Side-chain swaps in a minibinder against a cyanobacterial phosphatase

The target was a phosphatase from Cyanophyceae.

Target sequence: MTQIKDFLQISDSISTAGQPTTREFLAIKDSGHQTVINLALIDSPGALTDESQIVQALGLDYVHIPVQWEAPRPQDALRFFEVMNQHQDETIFIHCAANKRVAAFVFLYRVLCLGDDRALALAALHQIWEPNPVWQRFINAMLQEFYPRKAPSF

Starting binder sequence: SEEEREKAKEKLKELLKQLKELEKELPDFDPNDPEDRRRWKKILAKLRYQIIKENREVEPENEEEREYFRKMFEKLYNLIGEVQKKVEELIKQ

A model of the two together, with the target as the first chain:
């Protein structure tokens, strides 16, 4: 499991990574995961065309929420939150190409839906990357719009 | 449309009612029972998602509606935050 590209375990029930190989999905199943969530684009270089078929043939649930690298959308995050909540009793594996989109979405889920401590959630995000300006603006907008303790004044 | 905004107002009132009922159930919460902790975490995560979704989807038409929804979402976020804080305090004891 830890050999998978950009792997990070968030909790006993949530593991994240970059793009697994076909063989690595067997290891994901054997580790007790029940659902795979893919945030990568279907047509990106390196994407497995038959990933849904591979995962489902192993007896795992598969959810694909393609997230545009240059333009993440609030609707994508809301769908991700919905799926995470629906599978909360399971061990879940979440991936994209390099774990960057996943790390951002998992950060938002932990803060907005689970109410986890923001500093701890942020530290986990920063183990993968410090978001670029596009992704930082997206994260900040989600936090301000959907957790409005304080809005900036202009 | 006006029908959609009235539906949203009713949904938010129902969410507020659910949160108040959840707060009334708090004395029955057993912080030493892992199943009860999971149940409460699941309920709170679902309610937070529903509040976030409604906040994203509502489209106020005028200043009166914007103020109504702003106040309602403030109440919802404050109440669910208070409930979660109380749950966390009970777990720490």
């Amino acid at each position: 499991m830890t050999q998978i590209k950009d792997f990070l375990q968030i909790s006993d029930s949530i593991s994240t990574a970059g793009q697994p190989t076909t063989r690595e999905f067997l290891a994901i199943k054997d580790s007790g995961h029940q659902t795979v969530i893919n945030l990568a684009l279907i047509d990106s270089p390196g994407a497995l065309t038959d990933e849904s078929q591979i995962v489902q043939a192993l007896g795992l649930d598969y959810v694909h929420i393609p997230v545009q690298w240059e333009a993440p959308r609030p609707q994508d995050a809301l769908r991700f939150f919905e799926v995470m909540n629906q599978h909360q009793d399971e061990t879940i594996f979440i991936h994209c190409a390099a774990n960057k989109r996943v790390a951002a979405f998992v950060f938002l889920y932990r803060v907005l839906c689970l109410g986890d401590d923001r500093a701890l959630a942020l530290a986990a995000l920063h183990q993968i990357w410090e978001p670029n300006p596009v992704w930082q603006r997206f994260i900040n907008a989600m936090l301000q719009e959907f957790y409005p303790r304080k809005a900036p004044s202009f | 449309s006006e029908e959609e905004r009235e539906k949203a107002k009713e949904k938010l009132k129902e969410l507020l009612k659910q949160l108040k009922e959840l707060e009334k159930e708090l004395p029955d919460f057993d912080p030493n029972d892992p199943e009860d902790r999971r149940r409460w975490k699941k309920i709170l995560a679902k309610l937070r998602y529903q509040i976030i979704k409604e906040n994203r989807e509502v489209e106020p038409e005028n200043e009166e509606e914007r103020e109504y929804f702003r106040k309602m979402f403030e109440k919802l976020y404050n109440l669910i935050g208070e409930v979660q804080k109380k749950v966390e305090e009970l777990i720490k004891q």

All structures and binding effects here were computed rather than measured, and may be mistaken.

The first variant, A45F, was expected to be a far weaker binder than the starting design, which served as the initial reference. In binder helix 2, A45 had hydrogen-bonded through its backbone to target N85. With phenylalanine there, the binder could not be placed reliably, suggesting that the helix lay too close to the target to admit a ring.

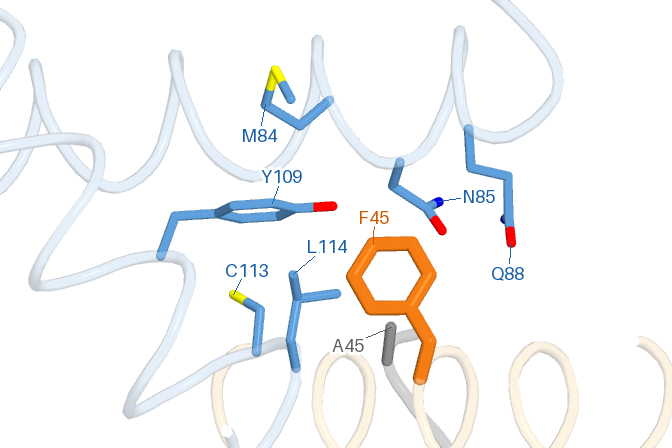
Binder swap A45F near target N85, C113 and L114, with the old side chain gray, the new one orange and target residues blue. These views use one predicted model apiece and draw its polar contacts as dashes; the discussion ignores those that don't recur across predictions.

Q84R, in binder helix 3, made predicted binding much weaker. The glutamine had hydrogen-bonded to the backbone of target L114 and rested against G115. No dependable complex emerged with arginine, whose longer, charged side chain may have fitted poorly against this stretch of backbone.

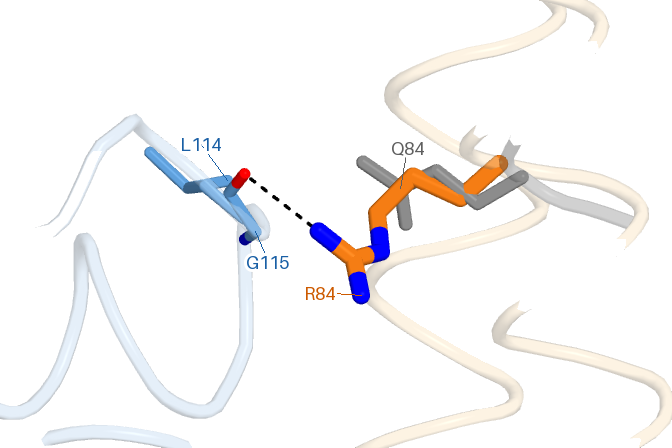
Binder swap Q84R beside target L114 and G115.

The variant K42R/Y49E/R56T/Y77A performed about as well as the reference in silico. Binder R42 preserved the salt bridge to target D89, while E49 gave up target L78 and hydrogen-bonded to N85. The shorter T56 lost target P74 and F146, and A77 lost most of the tyrosine's contacts. Binder I51 and K53 newly met target F146 and L78, respectively, perhaps compensating. The swaps were not kept.

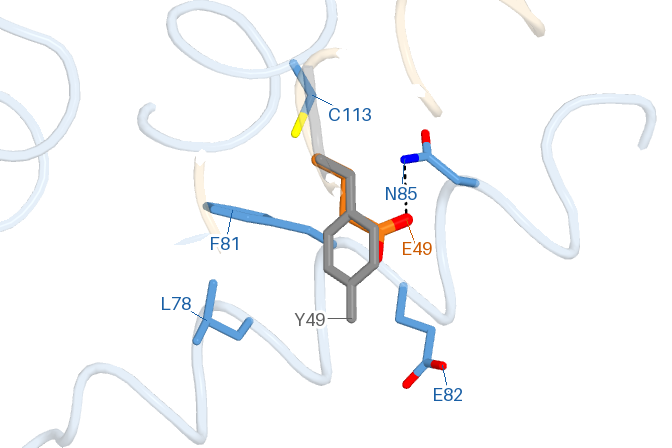
Binder swap Y49E among target L78, F81, E82 and N85.

L44M/A45D/Y49W/Y77W was computed to be strongly unfavorable. It yielded no trustworthy binding geometry, so the cause could only be inferred. Aspartate brought charge to the close approach at binder position 45, and the tryptophans added bulk where tyrosines had already lain against the target. No one swap could be blamed.

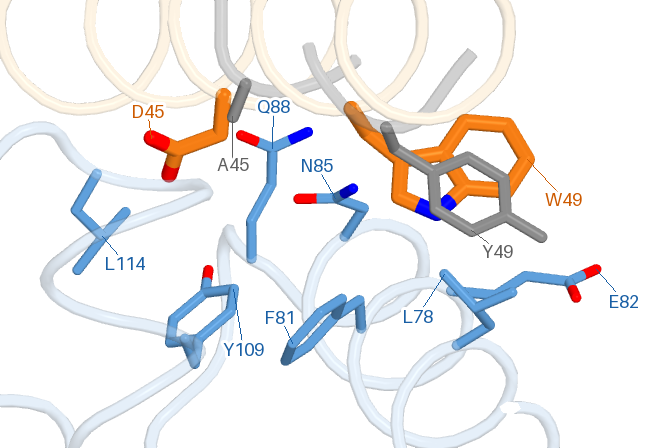
Binder swaps Y49W and A45D near target L78, F81, E82 and N85.

With Y49F in helix 2, predicted binding was stronger, and this variant became the reference. Phenylalanine lay against target L78, F81 and E82 just as tyrosine had, so the contacts alone did not explain the gain. Possibly this largely nonpolar patch preferred a ring without a hydroxyl, a group that is costly to remove from water.

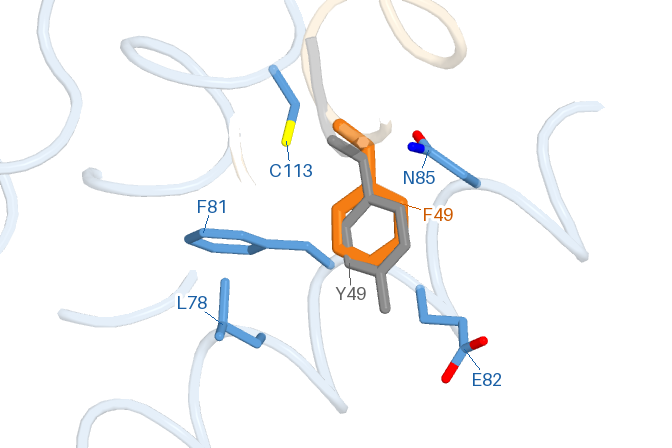
Binder swap Y49F against target L78, F81 and E82.

N78F in helix 3 left predicted binding essentially unchanged. The asparagine had made no lasting contact, whereas phenylalanine reached target loop residues A151, P152 and F154. The added contact brought no evident benefit, and the swap was set aside.

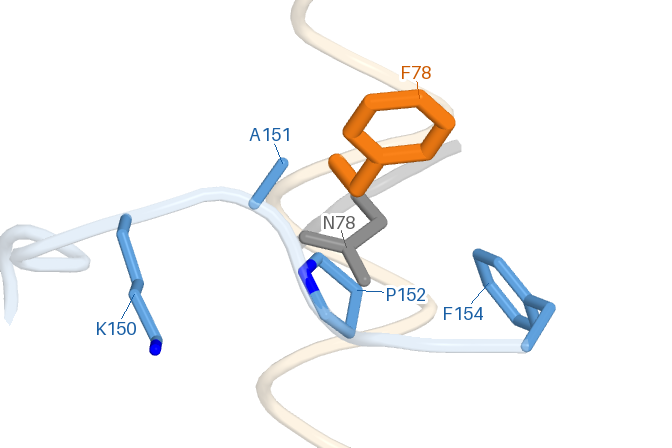
Binder swap N78F near target A151, P152 and F154.

The combination A45G/E61V/N78T/E88D underperformed severely in silico. Binder E61, in a loop, and N78 had lacked steady target partners, and E88 had only grazed target G115. A45, bonded to target N85, was thus the likeliest sensitive site, although the variant's uncertain placement and simultaneous changes left that open.

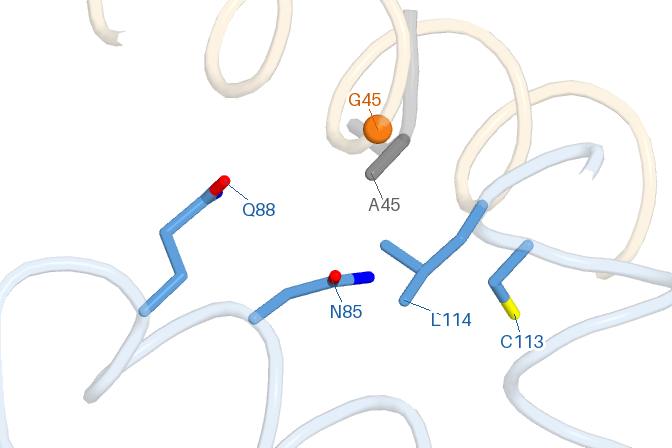
Binder swap A45G near target N85, Q88, C113 and L114.

F49H was expected to give a much weaker binder. The phenylalanine had covered target L78, F81 and E82, and no convincing bound arrangement was found with histidine. A smaller, more polar ring probably suited the patch poorly. Polarity was not the whole explanation, however, since glutamate had been tolerated here alongside other swaps.

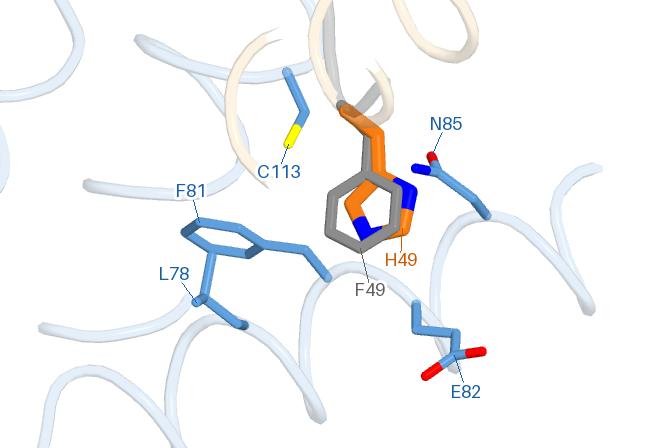
Binder swap F49H beside target L78, F81 and E82.

On its own, A45G was computed to be highly unfavorable. Glycine could in principle make the same backbone hydrogen bond to target N85, yet the binder no longer had a well-defined placement. Alanine's methyl group probably supplied both a snug fit and helix stability. This swap alone could have accounted for the result of the earlier combination containing it.

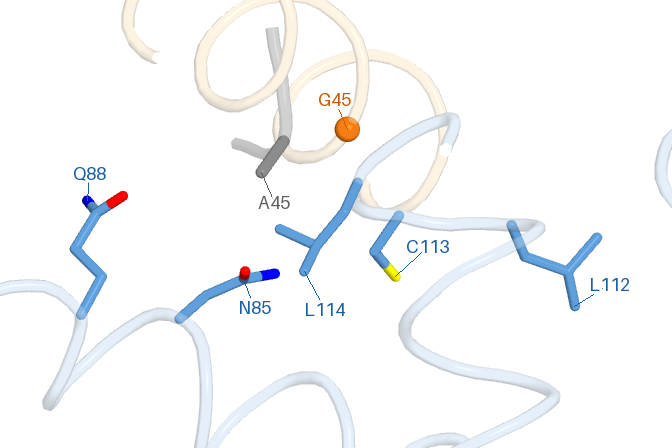
Binder swap A45G with target N85, L112, C113 and L114.

N55H, in helix 2, outperformed the reference in silico and was carried forward. The asparagine had only brushed target E145 and F146, whereas histidine settled against F146, plausibly because its flat ring suited an aromatic neighbor. Elsewhere, binder K41 and R48 gained hydrogen bonds to the backbones of target L114 and L112, respectively. Binder A45 met target C113, while I52 lost its contact with target L112.

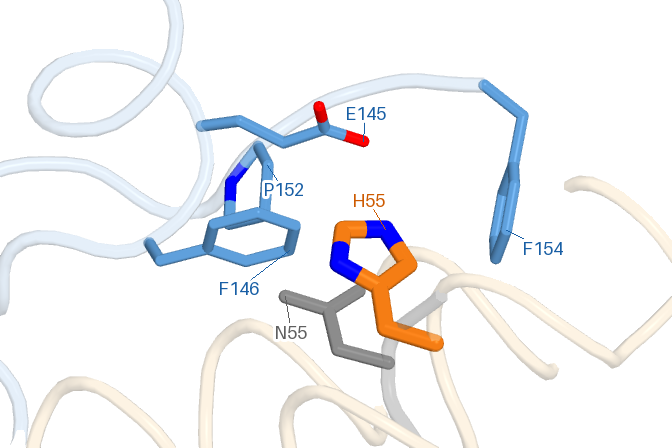
Binder swap N55H near target E145 and F146.

For A45E/F49K, predicted binding was far weaker. Binder A45 had nestled against target C113 and bonded to N85, while F49 had covered the patch around target F81. The variant could not be positioned with any certainty. Long, charged side chains probably suited these close contacts badly, though their separate effects were unresolved.

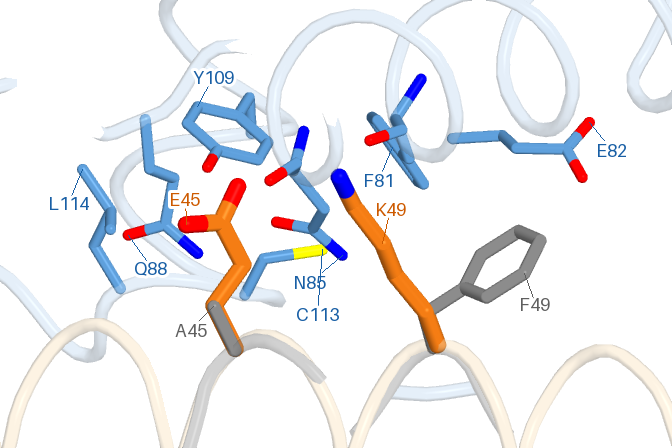
Binder swaps A45E/F49K, laid onto the earlier design's pose, near target F81, E82, N85 and C113.

R56Y/E74K was computed to be favorable and became the new reference. In helix 2, Y56 kept the arginine's contacts with target P74 and L78 but exchanged F146 for M142. In helix 3, K74 reached target P148, where glutamate had found no steady partner. Both the ring and the lysine's methylene groups may have suited these nonpolar surfaces.

The binder also shifted. Its I52 regained target L112, and its Y77 and Q84 hydrogen-bonded to the target backbone. Meanwhile, binder K41 lost its polar links to target L114 and D116, and A45 its packing against target C113. Neither swap could be credited alone.

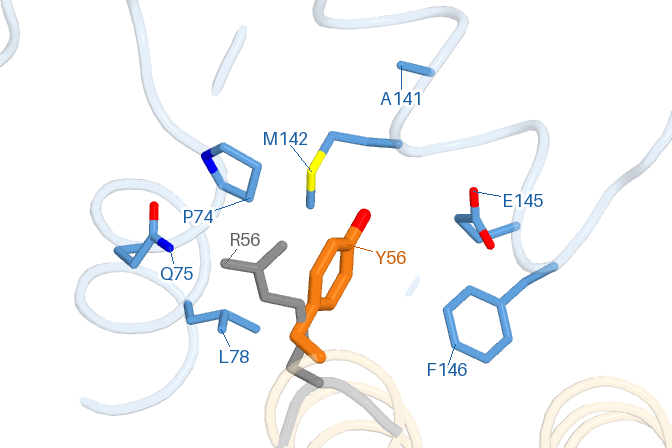
Binder swap R56Y among target P74, L78, M142 and F146.

K41R in helix 2 was computed to be roughly neutral. Lysine had leaned on target L114, and arginine instead formed a salt bridge with target D116. One interaction apparently offset the other, and the reference stayed as it was.

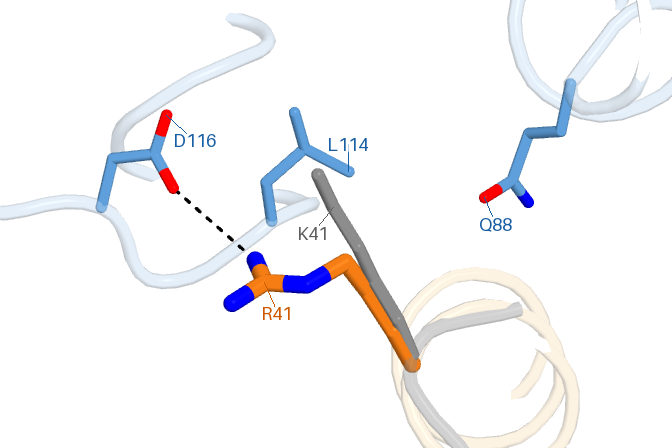
Binder swap K41R near target L114 and D116.

The helix 2 variant K46Y underperformed in silico. Both lysine and tyrosine made only glancing contact with target N85, so the interface offered no clear explanation. Lysine was retained.

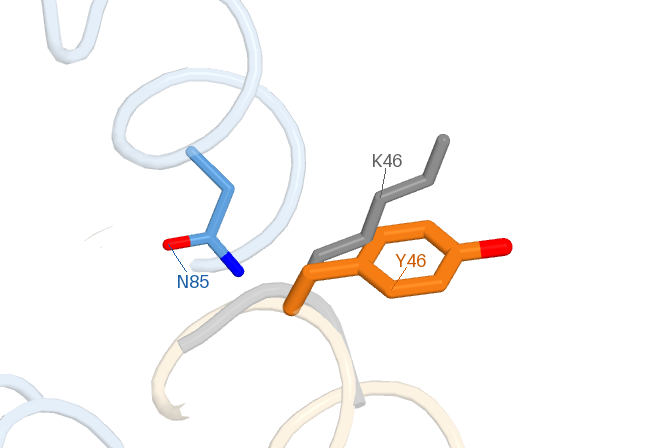
Binder swap K46Y beside target N85.

K41R/R48N/R66I/E88D was expected to be a stronger binder, and all of its swaps were kept. Binder R41 now both touched target L114 and paired with D116. N48 maintained the arginine's contact with target C113 and added a hydrogen bond to its backbone, a role well suited to a short amide. In helix 3, I66 and D88 only skimmed target F154 and G115, respectively, from positions that had lacked steady contacts.

The binder shifted again. Its Y56 left target M142 for F146 and Q75, hydrogen-bonding to the latter, while its Y77 lost contacts with target L112 and F146. Because K41R alone had been neutral, the gain presumably involved the other swaps or their combination.

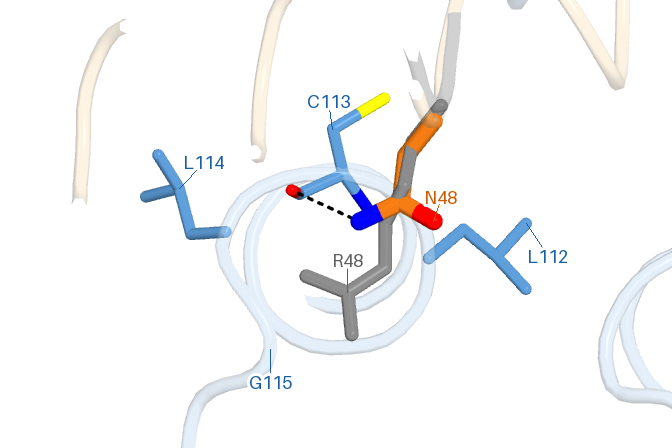
Binder swap R48N near target L112, C113 and L114.

This last variant was the best overall, with predicted binding far stronger than that of the starting design and a confidently modelled interface. It carried K41R/R48N/Y49F/N55H/R56Y/R66I/E74K/E88D.

Final binder sequence: SEEEREKAKEKLKELLKQLKELEKELPDFDPNDPEDRRRWRKILAKLNFQIIKEHYEVEPENEEEIEYFRKMFKKLYNLIGEVQKKVDELIKQ

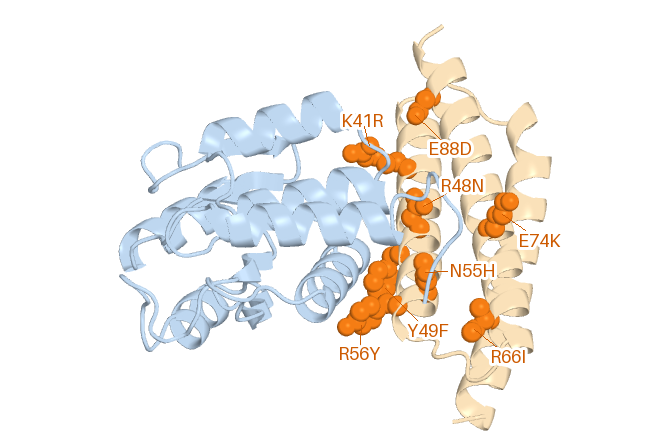
The final complex, with the target pale blue, the binder pale orange and side chains that differ from the start as orange spheres.

Overall, the predictions favored an interface carried by binder helix 2. They preferred alanine at 45 against target N85 and C113, phenylalanine at 49 on target L78, F81 and E82, and histidine at 55 beside target F146. Tyrosine at 56 and asparagine at 48 combined packing with hydrogen bonds, although both were favored only within combinations. Binder I52 provided nonpolar contact with target L112 and F146, and positive side chains at 41 and 42 paired with target D116 and D89. Binder V58, P60, F69, F73, K74 and Y77 formed a mostly nonpolar seat for the target loop bearing P148, P152 and F154.

The predictions argued against glycine or a bulky ring at binder position 45, and probably against charge there too. They also disfavored histidine at 49, tyrosine at 46 and arginine in place of Q84. An extra contact, as with phenylalanine at 78, did not by itself strengthen predicted binding.